The target is a bAvd-like domain-containing protein from the Parcubacteria group.

Target sequence: MPRRNSRQAKKRFSKEIISSNIFKFSFLILKLWPITPPPDRFNISLVHKVCELYKNIYLLAAKIPKKDRFGIFLKIENLCLEILNLAIAATIEAKADKLPLLKRARIKIEILKRLFRVAGELKIIENKKYINIELDLQEISKMTNGWIKYLNG

Starting nanobody, numbered sequentially along the chain: QVQLQESGGGLEQAGDSLRLSCAASGLTNPGIAIGWFRQAPGKEREFVAYIRAGDGSTYYTNSVKGRFTISRDNAKNTVYLQMNSLKPEDTAVYYCARGLPFFPPGRAATYYYWGQGTQVTVSS

Modelled complex:
Amino acid sequence: MPRRNSRQAKKRFSKEIISSNIFKFSFLILKLWPITPPPDRFNISLVHKVCELYKNIYLLAAKIPKKDRFGIFLKIENLCLEILNLAIAATIEAKADKLPLLKRARIKIEILKRLFRVAGELKIIENKKYINIELDLQEISKMTNGWIKYLNG
Amino acid sequence: QVQLQESGGGLEQAGDSLRLSCAASGLTNPGIAIGWFRQAPGKEREFVAYIRAGDGSTYYTNSVKGRFTISRDNAKNTVYLQMNSLKPEDTAVYYCARGLPFFPPGRAATYYYWGQGTQVTVSS
């Protein structure tokens, strides 16, 4: 859908993809849970928690000034989407593929923790929100590691 | 393991046609989608076309609508990209990717397996 000149249209198109599509597909992800293969207890907890984190990031992005929203926060949103994608893929892929997908997610979770720390140090997000996000990320990290341990043993 | 392999790239003249293939296991899994992306030198990877495994629905970026067709053959575990009326602007490395049907197809972040790519070059 054309909007403006090419420079502004590219930036607006990226913004529209992130804000409207993420919100829309966060809702659709919740709607599609019943139709995916039945997860074991680890994948239900992990995917749910990452979905909730993604929703919180989406809502927080709406309150962030444009310079940071399309800088570090865009990277944060994309990385969280990648983690969610890997967690869901681990529920639907064959057993032999679950462990590699989760190990990739674990690395990205650590990177996401670092990006949020930087965002907090730059005062892009308020301290109370950073603390809550860090608690969520620690829980997500524990769930991911628990699933990896389960698959190893 | 899930494997994605593109083939069929090559050198073509403007106006010609070319068909790319993506060998893709698990096309009967309704929880996945297959997308085609392309990357021209010095540019970011961009979305081209997408097909959902569940219902076969498709989506195309505007610049290829009416010229490119994505399709699948589940018996052969293959997704095709038929590229007609090629233009020099279609010159790129083309990648197939496996992702989820939840997100709009243009977000590379929602694809978790990628092929190695196949070069398509279109001369004037």
């Amino acid at each position: 859908m054309p909007r403006r000149n090419s420079r502004q249209a590219k930036k607006r198109f990226s913004k529209e993809i992130i804000s409207s599509n993420i919100f829309k597909f966060s809702f659709l992800i919740l709607k599609l849970w019943p139709i995916t293969p039945p997860p074991d207890r680890f994948n239900i907890s992990l995917v749910h928690k990452v979905c909730e984190l993604y929703k919180n990031i989406y809502l927080l992005a709406a309150k962030i000034p444009k310079k940071d929203r399309f800088g570090i926060f865009l990277k944060i949103e994309n990385l969280c989407l990648e983690i969610l994608n890997l967690a869901i893929a681990a529920t639907i892929e064959a057993k032999a593929d679950k462990l590699p997908l989760l190990k990739r997610a674990r690395i990205k979770i650590e990177i996401l923790k670092r990006l949020f720390r930087v965002a907090g140090e730059l005062k892009i997000i308020e301290n109370k929100k950073y603390i809550n996000i860090e608690l969520d990320l620690q829980e997500i990290s524990k769930m991911t590691n628990g699933w990896i341990k389960y698959l190893n043993g | 393991q899930v494997q994605l392999q593109e083939s069929g790239g090559g050198l073509e003249q403007a106006g010609d046609s070319l068909r790319l293939s993506c060998a893709a296991s698990g096309l009967t899994n309704p929880g996945i989608a297959i997308g085609w992306f392309r990357q021209a030198p010095g540019k970011e990877r961009e979305f081209v076309a997408y097909i959902r495994a569940g219902d076969g629905s498709t989506y195309y970026t505007n610049s290829v609508k009416g010229r490119f067709t994505i399709s699948r053959d589940n018996a052969k575990n293959t997704v095709y990209l038929q590229m007609n009326s090629l233009k020099p602007e279609d010159t790129a490395v083309y990648y197939c990717a496996r992702g989820l049907p939840f997100f709009p197809p243009g977000r590379a972040a929602t694809y978790y397996y990628w092929g190695q790519g196949t070069q398509v070059t279109v001369s004037s």

Nothing here is measured: all structures and effects on binding are computed predictions.

## Positions 104 and 113

True or false: changing the binder's P to V at position 104 and Y to G at position 113 barely alters predicted binding.

False; it falls far below that of the reference, the best design so far, here the starting nanobody. In the reference's CDR3 loop, P104 rests against target N21 and Y113 against target L101. Glycine has no side chain to cover that leucine, but the mutant has no reliable pose in which to check this.

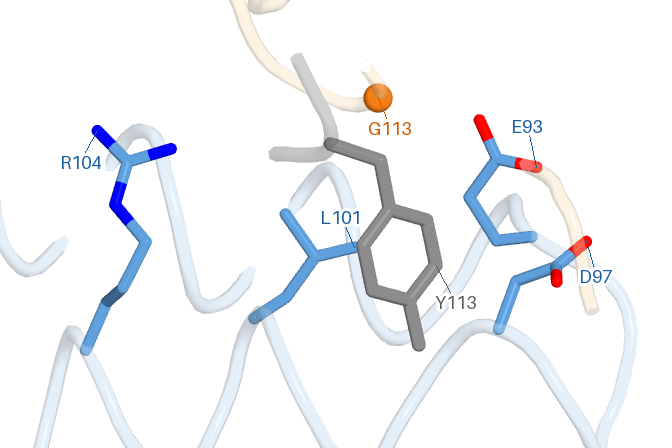
Y to G at position 113 near target D97 and L101, with the old side chain gray, the new one orange and target residues blue. In every panel, a dashed line is a polar contact in that particular model; some don't hold up in repeat predictions, and the text doesn't count them.

## Positions 32 and 113

Do I to K at position 32 and Y to K at position 113 reduce predicted binding?

Yes, sharply. Binder I32, in CDR1, only grazes target I92 and E93, while Y113 lies on target L101. Charged lysines may suit these partly greasy surroundings poorly, though the mutant cannot be placed with confidence.

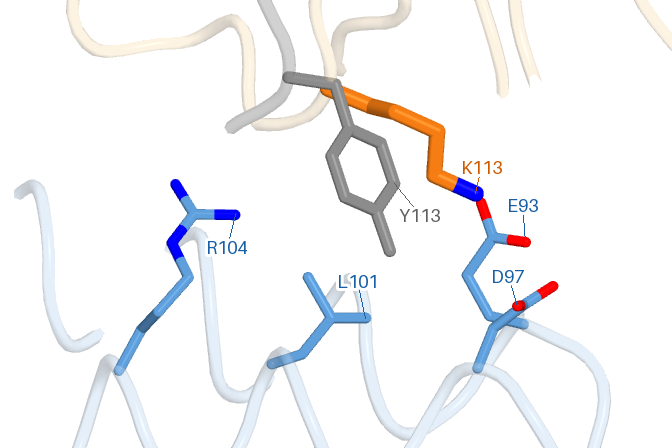
Y to K at position 113, near target D97 and L101.

## Positions 98 and 103

Should I worry that R to H at position 98 and F to Y at position 103 might wreck binding?

Yes, it is predicted to be far worse. Binder R98 forms a salt bridge with target E93, and F103 brushes target L81. Shorter, mostly uncharged histidine would struggle to keep that bridge, but with no dependable pose, neither mutation can be singled out.

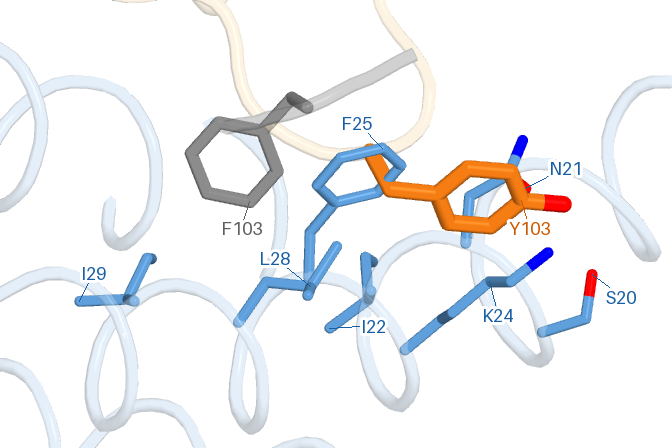
F to Y at position 103, overlaid on the reference pose near target N21, F25 and L28.

## Positions 110 and 112

True or false: T to V at position 110 with Y to T at position 112 leaves modelled binding much the same.

False; it deteriorates badly. Binder T110 makes a backbone hydrogen bond to target N85. Y112 lies across target N85, A89 and E93, hydrogen bonding to E93 and, through backbone, to target R104. Threonine is probably too small to span this patch, although the new pose is uncertain.

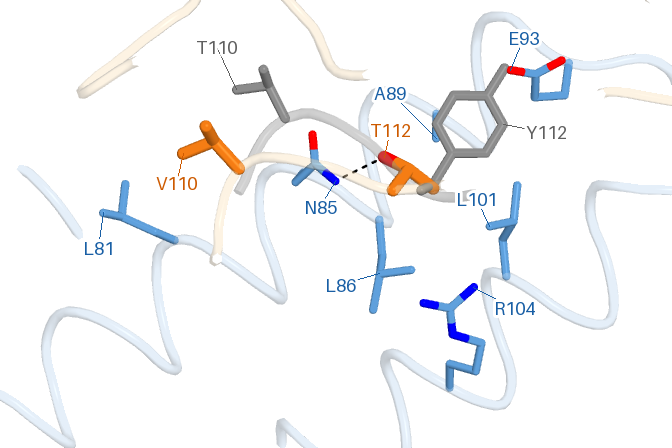
Y to T at position 112 and T to V at position 110, near target N85, A89 and E93.

## Positions 112 and 113

Does Y to R at both positions 112 and 113 weaken computed binding?

Yes, greatly, and no credible pose emerges. The two tyrosines cover target A89, E93 and L101. Arginine might pair with nearby acids, but it is plausibly a poor substitute for a ring against nonpolar side chains.

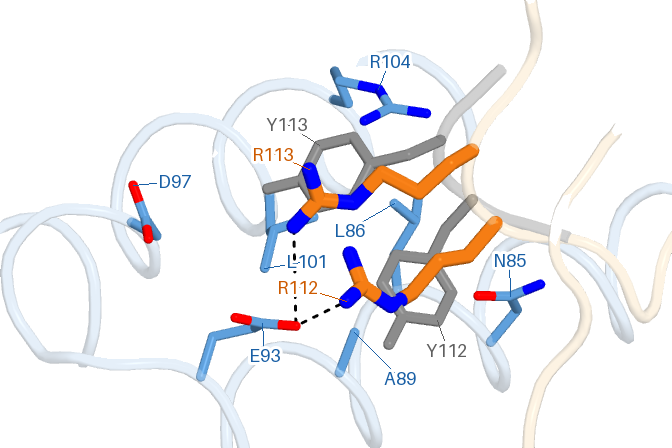
Y to R at positions 112 and 113, near target E93, D97 and L101.

## Positions 107 and 112

Is there reason to fear R to G at position 107 with Y to K at position 112?

Yes, predicted binding worsens severely, again without a trustworthy pose. Glycine cannot replace the side-chain hydrogen bond from binder R107 to target N78, and lysine lacks the ring of Y112. Every mutant lacking that tyrosine has fared badly, which suggests it matters, though each carries a second mutation.

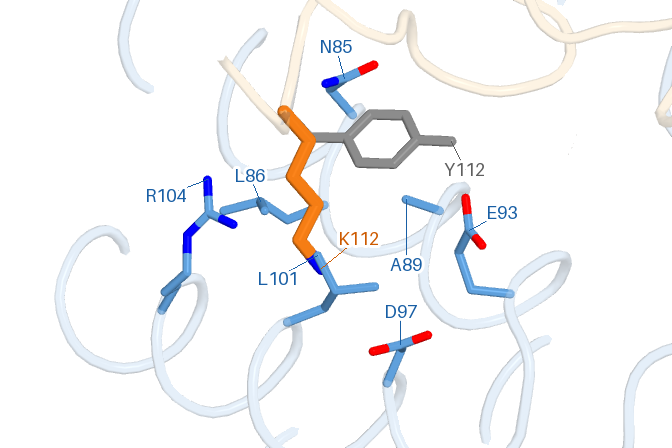
Y to K at position 112, overlaid on the reference pose near target N85, A89 and E93.

## Positions 104 and 110

True or false: P to N at position 104 and T to F at position 110 make little predicted difference.

False; binding is predicted to improve, and this mutant becomes the reference. Binder N104 gives up the proline's contact with target N21. Where T110 offered a backbone hydrogen bond, F110 presses against target L81, E82 and N85, plausibly burying more of the helix surface. The pose also shifts, and binder R107 gains a salt bridge to E82, so the ring cannot take sole credit.

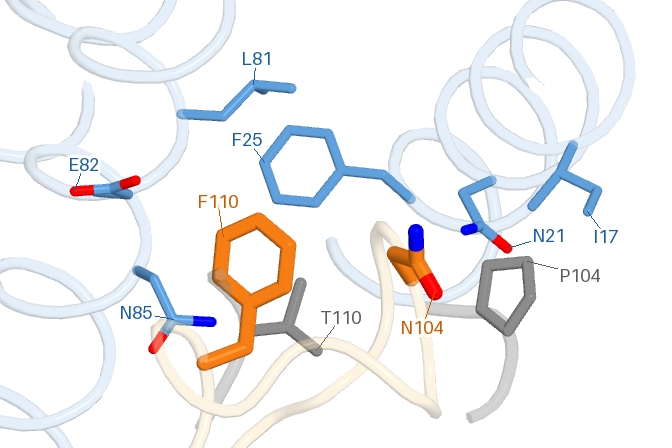
T to F at position 110 and P to N at position 104, near target N21, L81, E82 and N85.

## Positions 30 and 103

Do P to S at position 30 and F to P at position 103 cost any predicted binding?

No, it holds, and the reference stays. In the shifted pose, binder P30 touches target L32, a contact serine drops. P103 keeps the phenylalanine's contact with target L81 but loses F25 and a backbone hydrogen bond to N21. A new backbone hydrogen bond from binder F102 to target N85 may compensate.

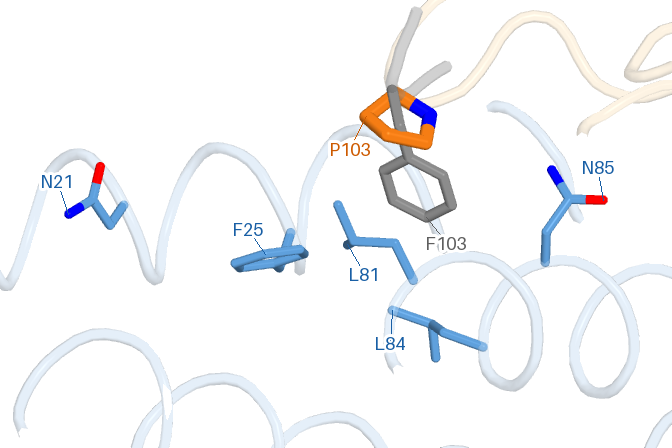
F to P at position 103, near target N21, F25 and L81.

## Positions 102 and 113

Could F to W at position 102 and Y to H at position 113 spoil binding?

Yes, it is expected to worsen. Binder F102 meets target L28 and L32, whereas tryptophan meets only L28. H113 still touches target D97, but loses the tyrosine's hydrogen bond to that residue's backbone and its contact with L101. Leaving both L32 and L101 less covered could explain the decline.

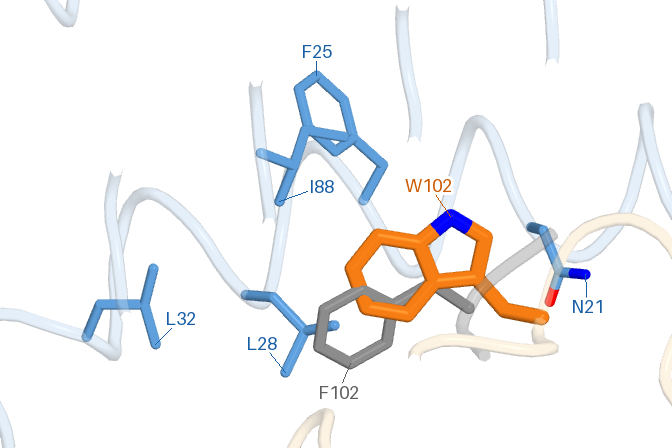
F to W at position 102, near target L28 and L32.

## Positions 100 and 105

True or false: L to Y at position 100 plus P to H at position 105 hardly affects modelled binding.

False; it declines. Binder L100 nestles against target I88, A89 and I92. Tyrosine loses I88 and reaches E93 with a hydrogen bond, while position 105 has no lasting target contact either way. Binder N29 and F102 gain hydrogen bonds, but binder V2 leaves target D97 and binder I32 leaves target I92. The added polar contacts seem not to repay the lost nonpolar fit.

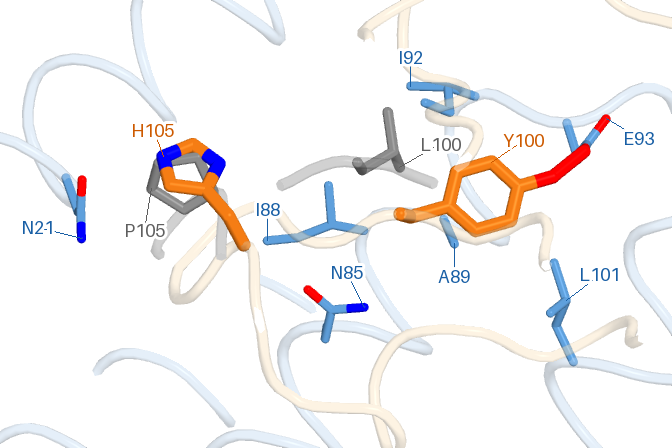
L to Y at position 100 and P to H at position 105, with target N21, I88, I92 and E93.

## Positions 102 and 104

Do F to S at position 102 and N to S at position 104 lower predicted binding?

No, it stays level, and the reference is kept. S102 merely skims target N21 and L28, and neither residue at binder position 104 holds a contact. Losing the ring's contacts with target L28 and L32 seems cheap, which shifts suspicion for the earlier decline toward H113 or tryptophan's bulk.

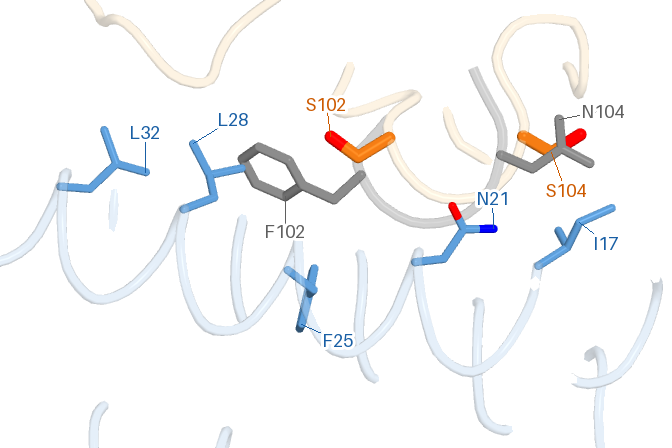
F to S at position 102 and N to S at position 104, near target N21, L28 and L32.

## Positions 102 and 107

Should F to L at position 102 with R to S at position 107 concern me?

No, modelled binding seems unaffected, so the reference stands. Binder L102 keeps target L28 but not L32. Serine loses the arginine's hydrogen bond to target N78 and its salt bridge to E82, and the pose moves. Exposed polar pairs often contribute little because water competes for them, which may apply here.

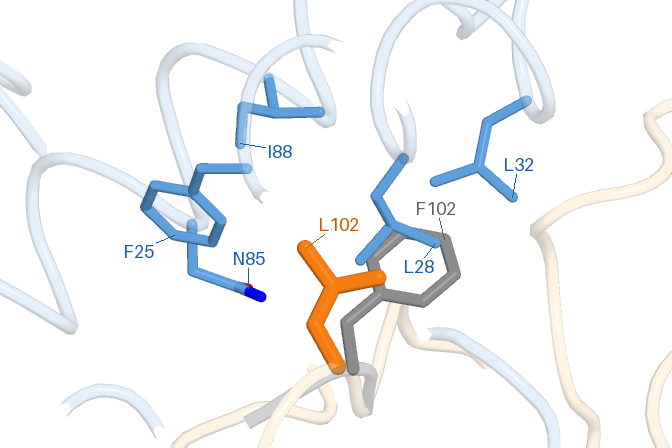
F to L at position 102 near target L28 and L32, with the old binder overlaid on the new pose.

## Positions 53 and 104

True or false: A to G at position 53 and N to L at position 104 change predicted binding very little.

True, and neither is carried forward. Binder position 53, in CDR2, has no persistent target contact before or after. Unlike the asparagine, L104 just reaches target N21, and binder F103 picks up target K24. These additions appear too peripheral to matter.

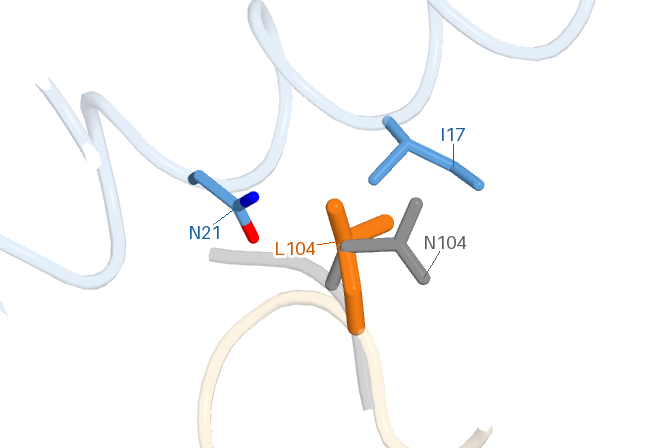
N to L at position 104, near target I17 and N21.

## Positions 104 and 110

Do N to H at position 104 and F to I at position 110 reduce computed binding?

Yes, steeply. Binder position 104 still makes no stable contact. I110 only grazes target N85, abandoning L81 and E82, so being hydrophobic is apparently not enough. The backbone hydrogen bond from binder L100 to N85 and the salt bridge from R107 to E82 also disappear.

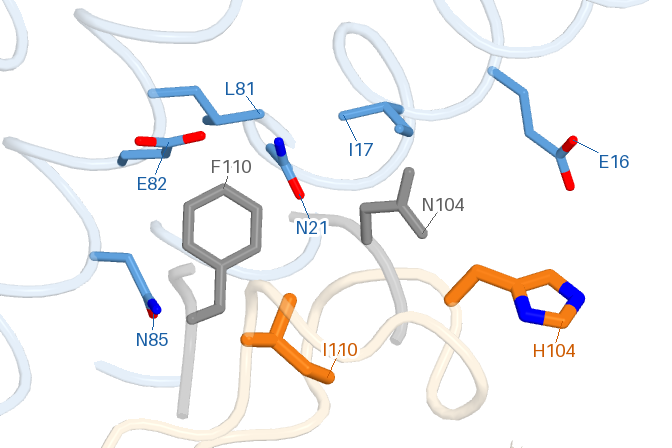
F to I at position 110 and N to H at position 104, with target N21, L81, E82 and N85.

## Positions 104 and 110

Might N to L at position 104 with F to T at position 110 ruin binding?

Yes, it is predicted to drop heavily. Binder T110 retains only target L81 of the ring's partners, R107 again loses its salt bridge, and L104 has no regular contact. Since L104 is tolerated alongside G53, the evidence points to the loss of F110, whose broad face may steady this part of the loop.

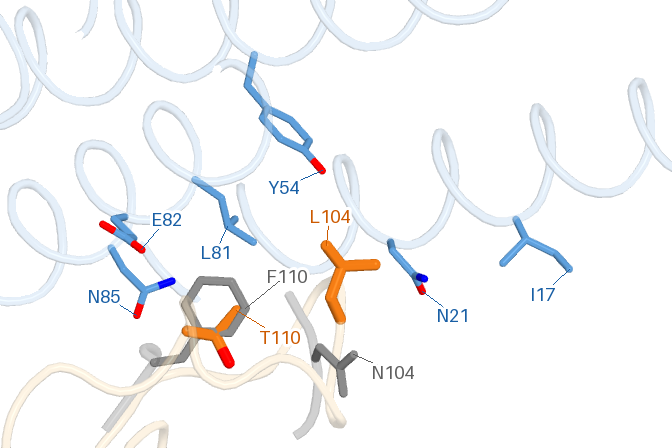
F to T at position 110 and N to L at position 104, with target N21, L81, E82 and N85.

## Positions 31 and 113

True or false: G to W at position 31 and Y to Q at position 113 leave predicted binding nearly unchanged.

False; it weakens. Binder G31, in CDR1, scarcely reaches target L32, while tryptophan lies against target L28, K31 and L32. However, Q113 loses the tyrosine's hydrogen bond and its contact with target L101, only brushing D97, and binder V2 lets go of D97. These losses may outweigh the new packing.

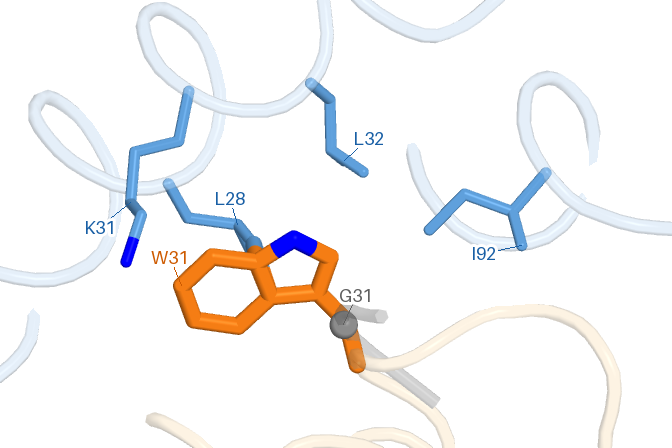
G to W at position 31, near target L28, K31 and L32.

## Positions 31 and 113

Do G to F at position 31 and Y to F at position 113 reduce expected binding?

No, they increase it, making this mutant the reference. Binder F31 covers target L28 and L32, where glycine offered almost nothing, while binder F102 leaves L28. F113 gives up the hydrogen bond to the backbone of target D97 but stays against D97 and L101, suggesting that the ring matters more than the hydroxyl. The two mutations' shares cannot be separated.

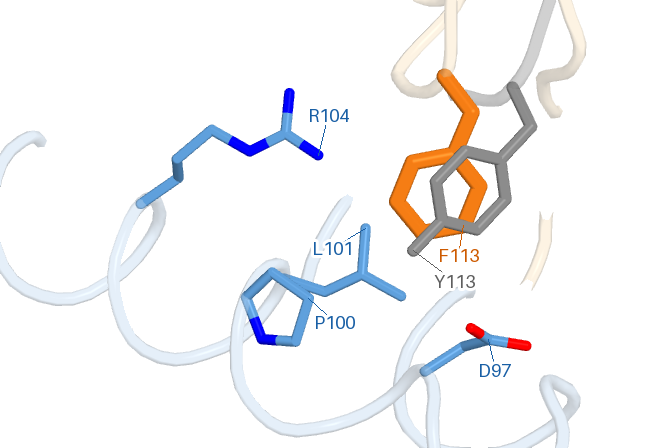
Y to F at position 113, near target D97 and L101.

## What does this target want from a binder?

The best design overall carries F31, N104, F110 and F113. It has a confidently modelled interface and is predicted to bind far better than the starting nanobody.

Its sequence: QVQLQESGGGLEQAGDSLRLSCAASGLTNPFIAIGWFRQAPGKEREFVAYIRAGDGSTYYTNSVKGRFTISRDNAKNTVYLQMNSLKPEDTAVYYCARGLPFFNPGRAAFYYFWGQGTQVTVSS

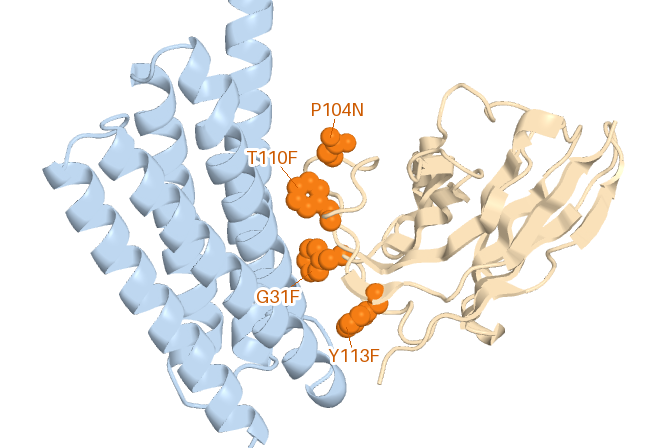
The final complex, with the target pale blue, the binder pale orange and side chains differing from the start as orange spheres.

The predictions favor aromatic rings laid against the target's helices. The clearest case is binder F110, on target L81, E82 and N85. They also favor Y112 across target A89, E93 and L101, a phenyl ring at binder position 113 on target D97 and L101, and F31 on target L28 and L32. Binder L100 suits the nonpolar patch at target I88, A89 and I92, and R98 supplies a salt bridge to target E93.

Binder positions 102 and 104 accept several side chains, and the charge at 107 appears dispensable. Judging from paired mutations, the predictions argue against smaller, branched residues at 110, small, charged or more polar replacements at 112 and 113, histidine at 98, and trading the leucine's fit at 100 for extra hydrogen bonds.